# Redesigning an antibody against SdhE, replacement by replacement

SdhE is an assembly factor that helps attach the FAD cofactor to succinate dehydrogenase. The version targeted here comes from an unclassified Sandarakinorhabdus, and the sequence may represent just one domain.

Target: MSHDHRLRRLNFRAWHRGTKEADLLIGGFATRYAAGWNDAELRWFEAILDEQDVDVMGWAFGTIAVPPAFQGPLMDDLKKLDYVAVAMR

The binder is an antibody Fv, made of heavy and light variable domains.

Starting design: VH: EVQLVESGGGLVQPGGSLRLSCAASGFTISDSYMHWVRQAPGKGLEWVSAILGKSDNTYYADSVKGRFTISRDNSKNTLYLQMNSLRAEDTAVYYCARLSDDDDDDIYGMDVWGQGTLVTVSS VL: DIQMTQSPSSLSASVGDRVTITCQASQDLFFMLNWYQQKPGKAPKLLIYDIDELLTGVPSRFSGSGSGTDFTFTISSLQPEDIATYYCQQSLKTPPTFGQGTKVEIK

Here is the predicted structure of the unmutated complex.
């Protein structure tokens, strides 16, 4: 699977979560950051996409403790939420 | 062979109700991105509603929100559209469609459509 | 919602002519732009996905191009069986939205 093919699939999955709020948060995050990700960062996000949206959003809002496997700089970026306002435009 | 077959259309008075069915074969509807798309006579395609894969979350066009309900019965591999409080502007051919999700090809288009079922809302 | 603006709304051309239809999206689609053919009295049929990828069995005279927000659908040599209405559609976001359609006729 080419890098471009992998990016297309993750963007599709990110924008098809099933609620407007989850789409904006998860899709907006991918829109903001994914083009610059290396392979390890892509794997991290693909694992995020396999999680329940209520959990991912709880991690991003700080209402649910982040599992150790997902802690790190990308989770720090997810928590910024500044990409949500841009995605809403 | 992948197929969708709609049924349940007909003539109904304003304020009435109909339930459309879309029977799927050759794939599992519960894991699929399923949509209803309608086309008024002589007009373009208008998206109506969706039910997404594993989440069962539903989406509706503003024009039908509160009146239409999308659902599915996994034991019958069938998609439904319950249409209540029907109006003349709901007159259209209603199509069900699958938005394709193929890991190898990344298709992401509506690659399977039913033949459509006509709903006419008239006094 | 992503708005899709398609032009022209209709066209007439002779058999063998090159036909071009354009589509503009209100935001970047990340390659998730599709083209459909709808012949009179029939359901729509997916021809092209990912801007320029032909579905199996679609004649090579059909092609797509573009990037970002601006897209083009081309029939290199119009045939009588190509009489149809053509629609662009984005599949990046829900709701998936369609262009207004382009009716293609033979003059």
């Amino acid at each position: 699977m080419s890098h471009d093919h992998r990016l297309r699939r993750l963007n599709f999955r990110a924008w098809h979560r099933g609620t407007k709020e989850a789409d904006l948060l998860i899709g907006g995050f991918a829109t903001r950051y994914a083009a610059g990700w290396n392979d390890a960062e892509l794997r991290w996000f693909e694992a995020i996409l396999d999680e329940q949206d209520v959990d991912v959003m709880g991690w991003a809002f700080g209402t649910i403790a982040v599992p150790p496997a997902f802690q790190g700089p990308l989770m720090d970026d997810l928590k910024k939420l500044d990409y949500v306002a841009v995605a809403m435009r | 062979e992948v197929q969708l077959v709609e049924s349940g259309g007909g003539l109904v008075q304003p304020g009435g109700s109909l339930r459309l069915s879309c029977a799927a074969s050759g794939f599992t509807i519960s894991d699929s991105y399923m949509h209803w798309v309608r086309q008024a006579p002589g007009k373009g395609l208008e998206w109506v509603s969706a039910i997404l894969g594993k989440s069962d979350n539903t989406y509706y066009a503003d024009s039908v929100k509160g009146r239409f309900t999308i659902s599915r019965d996994n034991s019958k591999n069938t998609l439904y559209l319950q249409m209540n409080s029907l109006r003349a502007e709901d007159t259209a051919v209603y199509y069900c469609a699958r938005l394709s999700d193929d890991d190898d090809d990344d298709i992401y288009g509506m690659d399977v459509w039913g033949q459509g079922t006509l709903v006419t809302v008239s006094s | 919602d992503i708005q899709m603006t398609q032009s022209p709304s209709s066209l007439s051309a002779s058999v063998g002519d090159r036909v071009t239809i354009t589509c503009q999206a209100s935001q970047d689609l990340f390659f998730m732009l599709n083209w459909y053919q709808q012949k009179p009295g029939k359901a729509p049929k997916l021809l092209i996905y990912d801007i320029d990828e032909l579905l199996t069995g679609v004649p090579s005279r059909f092609s797509g191009s573009g990037s970002g927000t601006d897209f083009t659908f081309t029939i290199s040599s119009l045939q009588p069986e190509d009489i149809a209405t053509y629609y662009c559609q984005q599949s990046l976001k829900t709701p998936p939205t369609f262009g207004q359609g382009t009716k293609v006729e033979i003059k």

The site centers on a helical stretch of SdhE that presents the positively charged R8 and R9, the polar N11 and the aromatic F12 and W15. A loop from H16 to T19 follows, leading into a helix that carries K20 and D23. Numbering is sequential along each chain, and antibody residues are always marked heavy or light; unmarked residues belong to the target.

At the start, the acidic heavy CDR3 loop meets R9, heavy CDR2 lies against G18, and the light chain covers R8, N11 and W15. Both chains pack against F12.

All structures and binding outcomes here are computed, not measured. Each mutant is built from the incumbent, the best design so far, and compared with it.

## Heavy Y108F and light K93R

Heavy Y108F with light K93R ranks better than the starting design. In heavy CDR3, removing the tyrosine hydroxyl costs a hydrogen bond to R9, but the ring stays against R9 and F12 and now meets R8 too. In light CDR3, arginine keeps the lysine's packing on W15 and adds a hydrogen bond to the backbone of A87, plausibly thanks to its longer reach.

Heavy N57 and heavy Y59 lose hydrogen bonds to the backbone of G18 and T19, respectively. Either replacement could be outweighing that, and both carry forward.

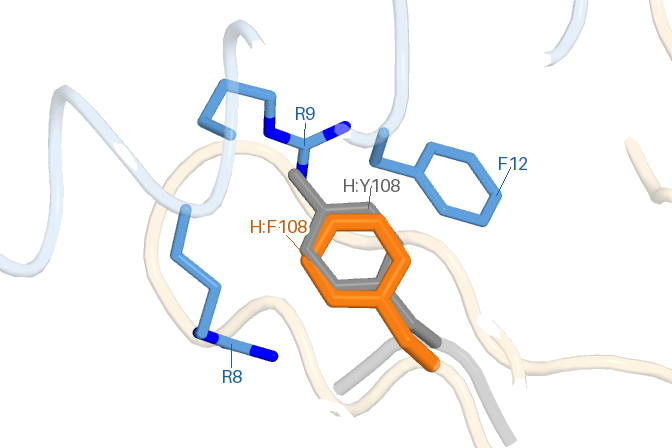
Heavy Y108F beside R8, R9 and F12, with the old side chain in gray, the new one in orange and target residues in blue. Each close-up shows one of several predicted models, with close polar atoms joined by dashes; the discussion ignores those that don't recur across predictions.

## Heavy L52D and light F30G

The pairing of heavy L52D and light F30G ranks far worse, and the model cannot place the antibody with confidence. In the incumbent, heavy L52 in CDR2 rests on G18, while light F30 in CDR1 covers N11 and T31. Aspartate puts a charge where a hydrophobic contact was, and glycine removes a side chain altogether. Either could undermine the interface.

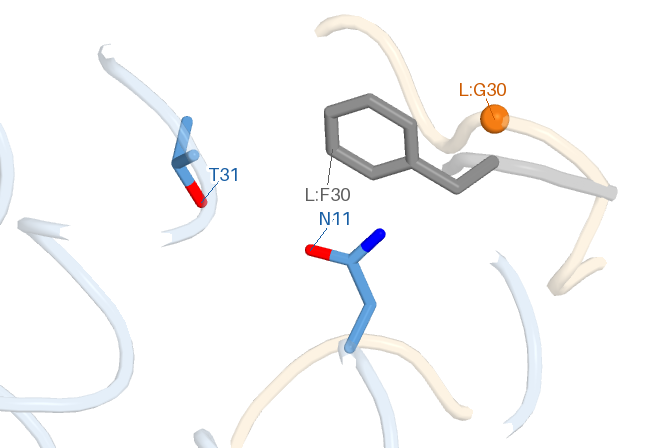
Light F30G, overlaid on the incumbent's pose, with N11 and T31.

## Heavy L52M, heavy I107L and light D50F

Together, heavy L52M, heavy I107L and light D50F are predicted to impair binding severely. No reliable pose emerges, so only the old contacts can be read: heavy L52 against G18, heavy I107 grazing R8, and light D50 in CDR2 forming a salt bridge with R8. A bulky ring beside that arginine is the most drastic change chemically, but the milder replacements may also contribute.

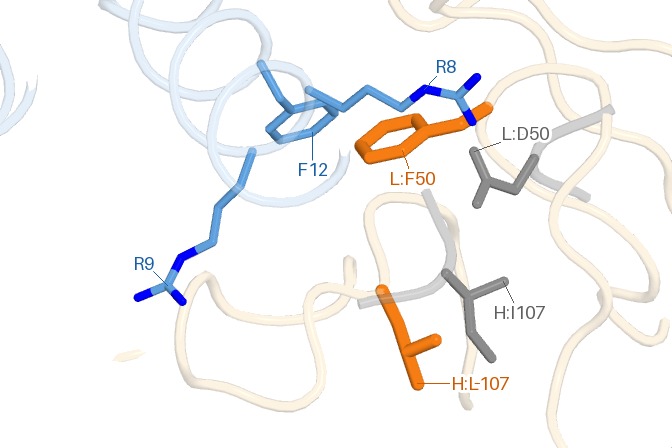
Light D50F and heavy I107L near R8, R9 and F12.

## Heavy D103E and light F31G

With heavy D103E and light F31G, the mutant ranks better and becomes the incumbent. Heavy D103 has a salt bridge with R9, whereas the longer glutamate only brushes R9 and M1. Light F31 is in marginal contact with D4 and R8, and glycine has no consistent contact.

Nearby, heavy D106 gains packing on H5 but loses a backbone hydrogen bond to R8, and light F30 slips off N11. These contacts do not explain the gain.

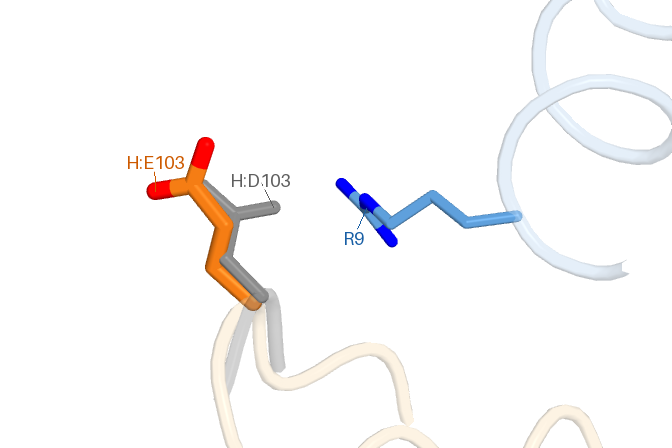
Heavy D103E next to R9.

## Heavy Y59S, heavy D106L and light T94S

A mutant carrying heavy Y59S, heavy D106L and light T94S ranks far worse. Heavy Y59 in CDR2 packs on G18 and hydrogen-bonds to both its backbone and D23. Serine keeps a hydroxyl but is much shorter, and hardly reaches G18.

Leucine at heavy 106 packs on M1 and H5, giving up the aspartate's hydrogen bond to H5 and salt bridge with R9. Light 94 makes only glancing contacts either way. The polar bonds lost in the heavy chain are the likelier cause.

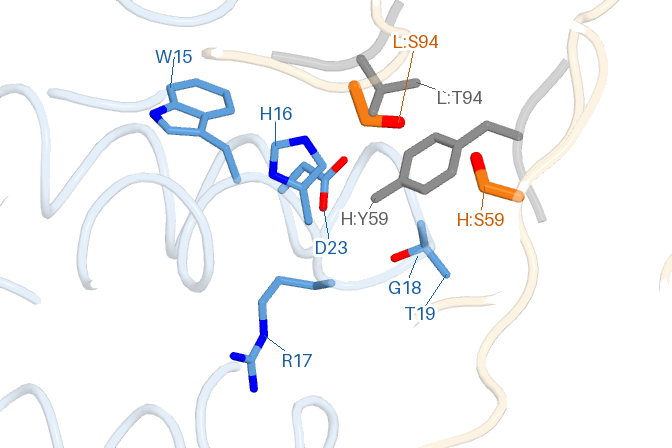
Heavy Y59S and light T94S with the stretch from W15 to T19, and D23.

## Heavy F108Y

On its own, heavy F108Y leaves the ranking about the same, so the incumbent stays. The restored hydroxyl hydrogen-bonds to R9, and the ring keeps F12 while losing its packing on R8 and R9. The trade appears even. This hints that light K93R drove the earlier gain, although the background has since changed.

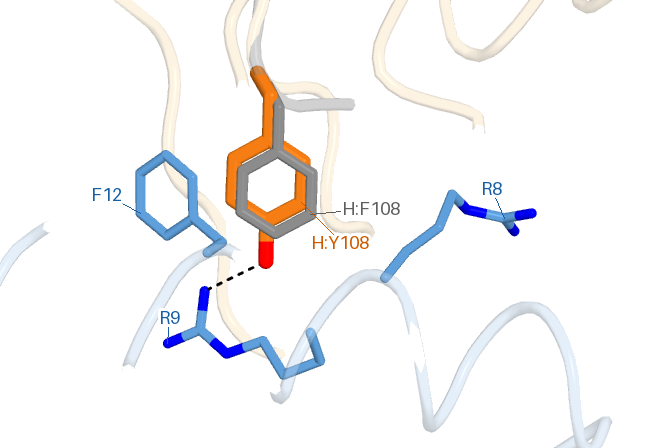
Heavy F108Y among R8, R9 and F12.

## Heavy D104E and heavy F108W

Heavy D104E plus heavy F108W is predicted to impair binding sharply. Heavy 104 goes from skimming H5 to no lasting contact. Tryptophan at heavy 108 still lies against R9 and F12 but loses R8. Heavy D101 also loses its salt bridge with R9, and light M32 its packing on N11. The larger ring may be disturbing its neighbors, though it is not tested alone.

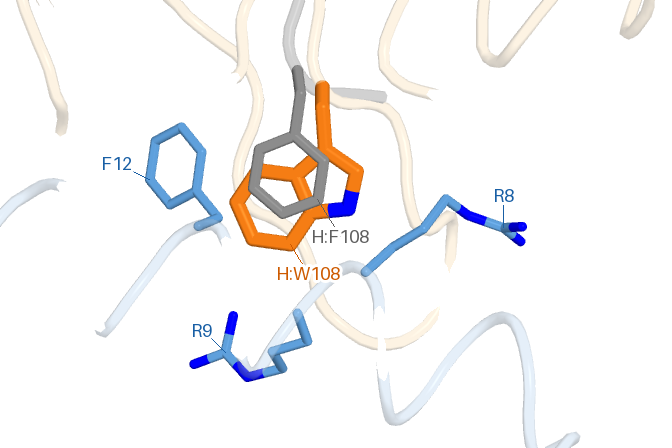
Heavy F108W alongside R8, R9 and F12.

## Heavy Y59R, light R93E and light T94I

The combination of heavy Y59R, light R93E and light T94I ranks worse. Arginine at heavy 59 forms a salt bridge with D23 and packs on K20, but abandons the tyrosine's hold on G18. Glutamate at light 93 stays on W15 yet cannot donate the hydrogen bond to the A87 backbone. Isoleucine at light 94 turns a faint touch on H16 into real packing. The new contacts seem not to repay the lost bonds to the target's backbone.

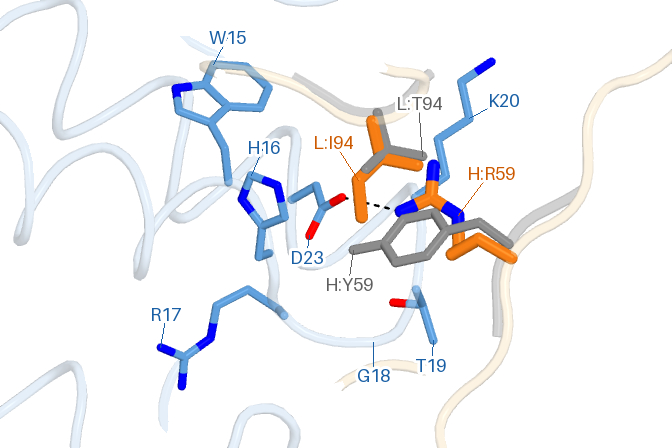
Heavy Y59R and light T94I with the stretch from W15 to K20, and D23.

## Light L92R

Light L92R alone ranks far worse, leaving no trustworthy pose. The leucine, in light CDR3, packs against W15. Arginine replaces that compact hydrophobic side chain with a long, charged one, near a helix already rich in arginines. The position probably needs a nonpolar fit to the tryptophan.

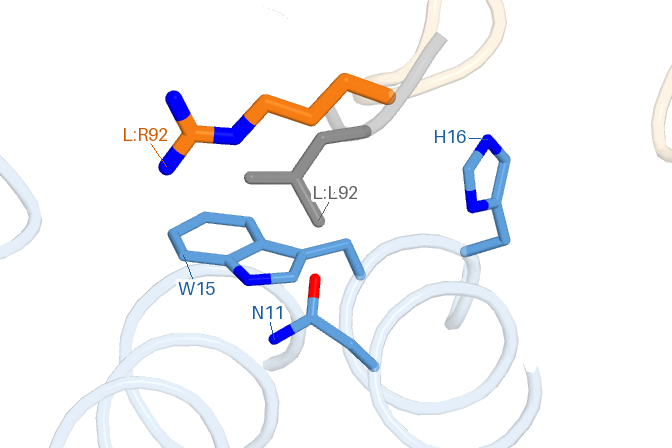
Light L92R near N11, W15 and H16.

## Heavy N57G

The single replacement heavy N57G is predicted to improve binding, and it is kept. In the incumbent, this CDR2 asparagine hydrogen-bonds to the backbone of R17 and packs on G18; glycine only grazes G18. Contacts alone do not account for the improvement. Glycine may let the antibody loop adopt a more comfortable shape against the target's loop.

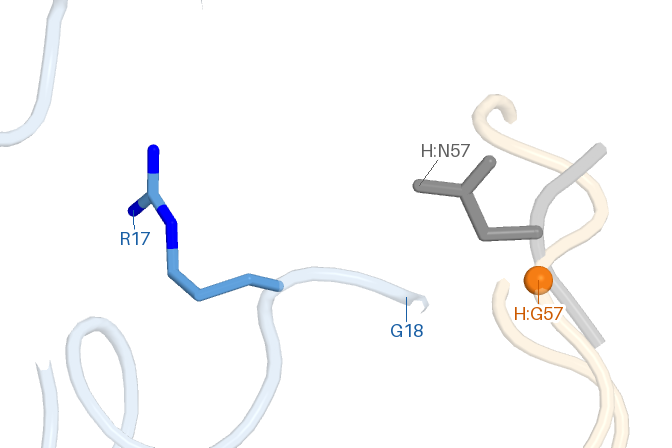
Heavy N57G opposite R17 and G18.

## Heavy G53K and heavy D105T

Adding heavy G53K and heavy D105T makes little difference to the ranking, and neither is retained. Both original residues lack stable target contacts. The lysine brings a positive charge close to R9, which should be unfavorable, while the threonine just brushes H5. Packing on H16 passes from heavy Y33 to heavy L52, and heavy F108 gains R8 as light M32 loses N11. These shifts may cancel out.

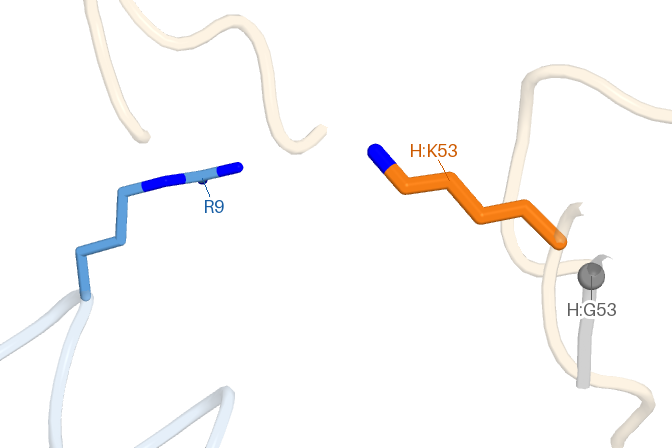
Heavy G53K near R9.

## Heavy D105T, light F30L and light M32F

Heavy D105T, this time with light F30L and light M32F, ranks better, and all three join the incumbent. Heavy 105 has no persistent contact before or after. In light CDR1, leucine at 30 keeps N11 but lets go of T31, while phenylalanine at 32 takes over the methionine's packing on R8, N11 and F12. Heavy E103 now packs on R9.

A rigid ring may fit between an arginine and an aromatic residue better than flexible methionine does, but no mutant isolates that effect.

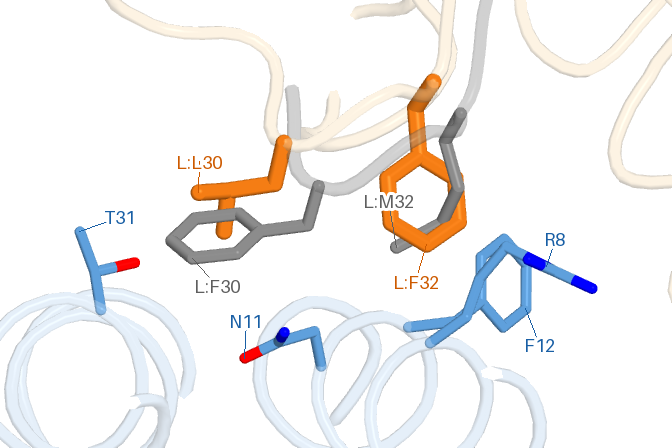
Light M32F and light F30L with R8, N11, F12 and T31.

## Heavy F108T and light L30V

Predicted binding is heavily impaired by heavy F108T with light L30V. Threonine at heavy 108 reaches F12 but no longer R8 or R9, and valine at light 30 scarcely meets N11. Heavy E103 exchanges its packing on R9 for a backbone hydrogen bond to H5. Both new side chains are smaller and branch near the backbone, so they probably leave the target helix poorly covered.

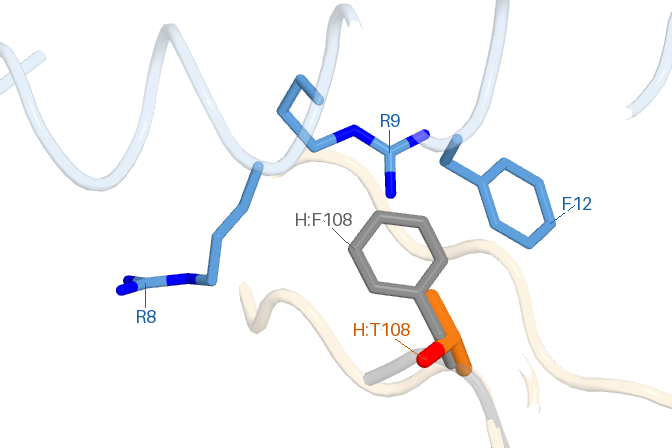
Heavy F108T facing R8, R9 and F12.

## Heavy D101F, heavy F108Y and light S91W

The mutant with heavy D101F, heavy F108Y and light S91W ranks worse. Heavy 101 goes from slight contact to packing on R9 and F12, and light 91, in CDR3, likewise settles on F12. However, heavy 108 loses all steady contact with the target, and light F32 loses N11. Since tyrosine alone is tolerated at heavy 108, the added rings may be crowding out those already around F12.

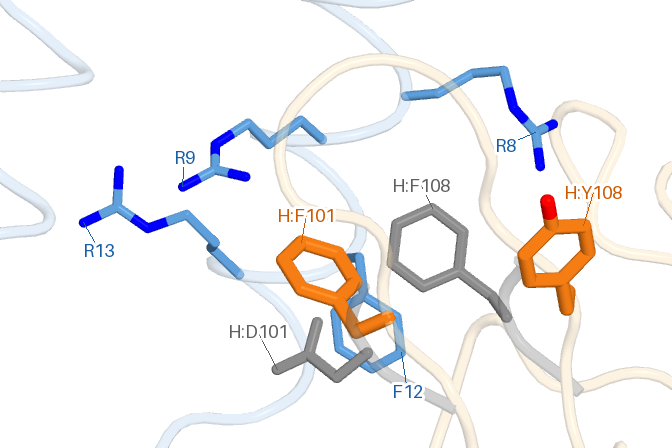
Heavy D101F and heavy F108Y with R8, R9, F12 and R13.

## Heavy F108Y and light D50P

Heavy F108Y combined with light D50P ranks about level with the incumbent, which stays in place. Here the tyrosine packs on R8, R9 and F12 just as phenylalanine does. Proline at light 50 gives up the salt bridge and barely meets R8, while heavy D106 gains packing on R8 and heavy E103 on M1.

That salt bridge therefore looks dispensable in this background, and its loss alone may not explain the result with light D50F.

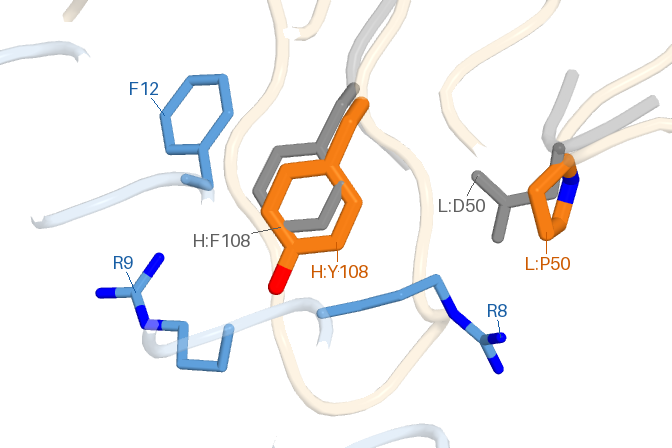
Heavy F108Y and light D50P around R8, R9 and F12.

## Heavy Y33A, heavy G109A and light P96Y

Making heavy Y33A, heavy G109A and light P96Y together is predicted to improve binding, giving a new incumbent. Alanine at heavy 33, in CDR1, surrenders the tyrosine's packing on F12 and H16. Heavy 109 has no steady contact in either form. Tyrosine at light 96, in CDR3, hydrogen-bonds to H16, where proline offers nothing.

Heavy Y59 gains a hydrogen bond to the R17 backbone, the backbone of heavy I107 bonds to R8, and light L30 reaches T31, although heavy L52 leaves G18. Removing one tyrosine may make room for the other to approach H16, but the credit belongs to the set.

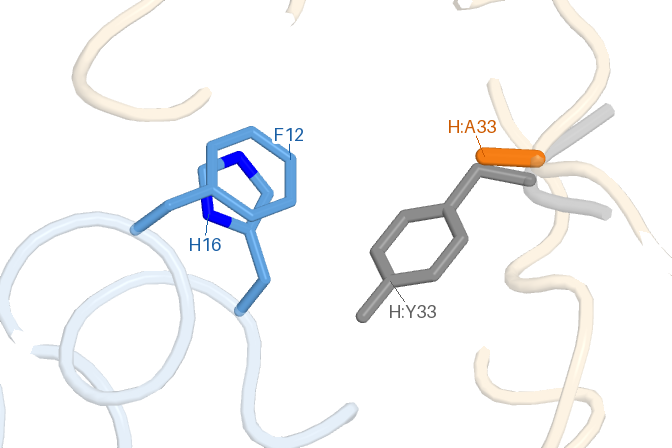
Heavy Y33A beside F12 and H16.

## Heavy S55N, heavy Y59F and light S91N

With heavy S55N, heavy Y59F and light S91N, the design ranks far worse. Asparagine at heavy 55 turns a faint contact into a hydrogen bond with the R17 backbone, and light 91 remains marginal. Phenylalanine at heavy 59 still packs on G18 and D23 but, lacking the hydroxyl, loses the hydrogen bonds to D23 and to the backbone of R17 and G18. Heavy D106, I107 and F108 also lose contacts with R8.

The missing hydroxyl is the leading suspect. Serine, arginine and phenylalanine at heavy 59 all accompany poorer rankings, though always alongside other replacements.

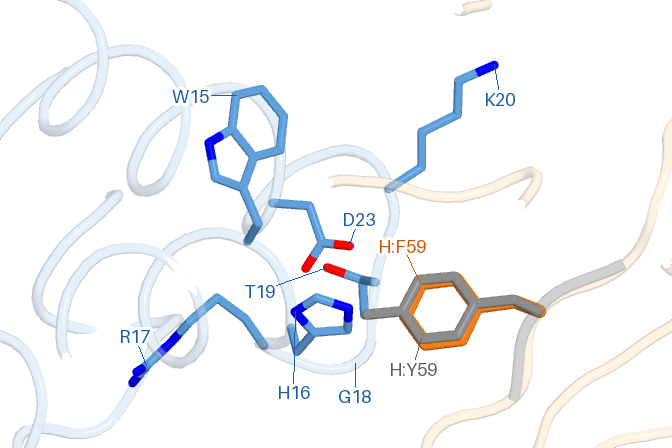
Heavy Y59F with the stretch from W15 to K20, and D23.

## What SdhE wants from a binder

The best design is the incumbent formed by adding heavy Y33A, heavy G109A and light P96Y. It also carries heavy N57G, D103E, D105T and Y108F, and light F30L, F31G, M32F and K93R. It ranks far better than the start, with a confidently predicted interface.

Final design: VH: EVQLVESGGGLVQPGGSLRLSCAASGFTISDSAMHWVRQAPGKGLEWVSAILGKSDGTYYADSVKGRFTISRDNSKNTLYLQMNSLRAEDTAVYYCARLSDDEDTDIFAMDVWGQGTLVTVSS VL: DIQMTQSPSSLSASVGDRVTITCQASQDLLGFLNWYQQKPGKAPKLLIYDIDELLTGVPSRFSGSGSGTDFTFTISSLQPEDIATYYCQQSLRTPYTFGQGTKVEIK

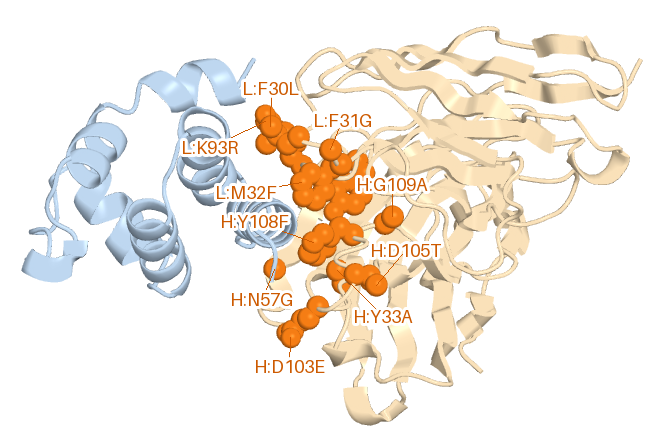
The whole final complex, with the target in pale blue, the binder in pale orange and side chains that differ from the start as orange spheres.

Along the target helix, the predictions favor well-fitted packing: phenylalanine or tyrosine at heavy 108 against R8, R9 and F12, phenylalanine at light 32, and leucine at heavy 99 on F12. A sizeable hydrophobic residue at light 30 covers N11 and T31. W15 is best served by leucine at light 92 and arginine at light 93, which also reaches the A87 backbone.

Along the target loop, they favor tyrosine at heavy 59 to bond with R17, G18 and D23, glycine at heavy 57, and leucine at heavy 52. Tyrosine at light 96 bonds to H16 in the company of a small residue at heavy 33. The target's arginines pair with acids, heavy D106 with R9 and light D50 with R8, though the latter appears replaceable.

The clearest thing to avoid is arginine at light 92. With less certainty, since the replacements come in groups, the predictions also disfavor replacing heavy Y59, putting threonine or tryptophan at heavy 108, shrinking light 30 below leucine, and crowding more rings around F12.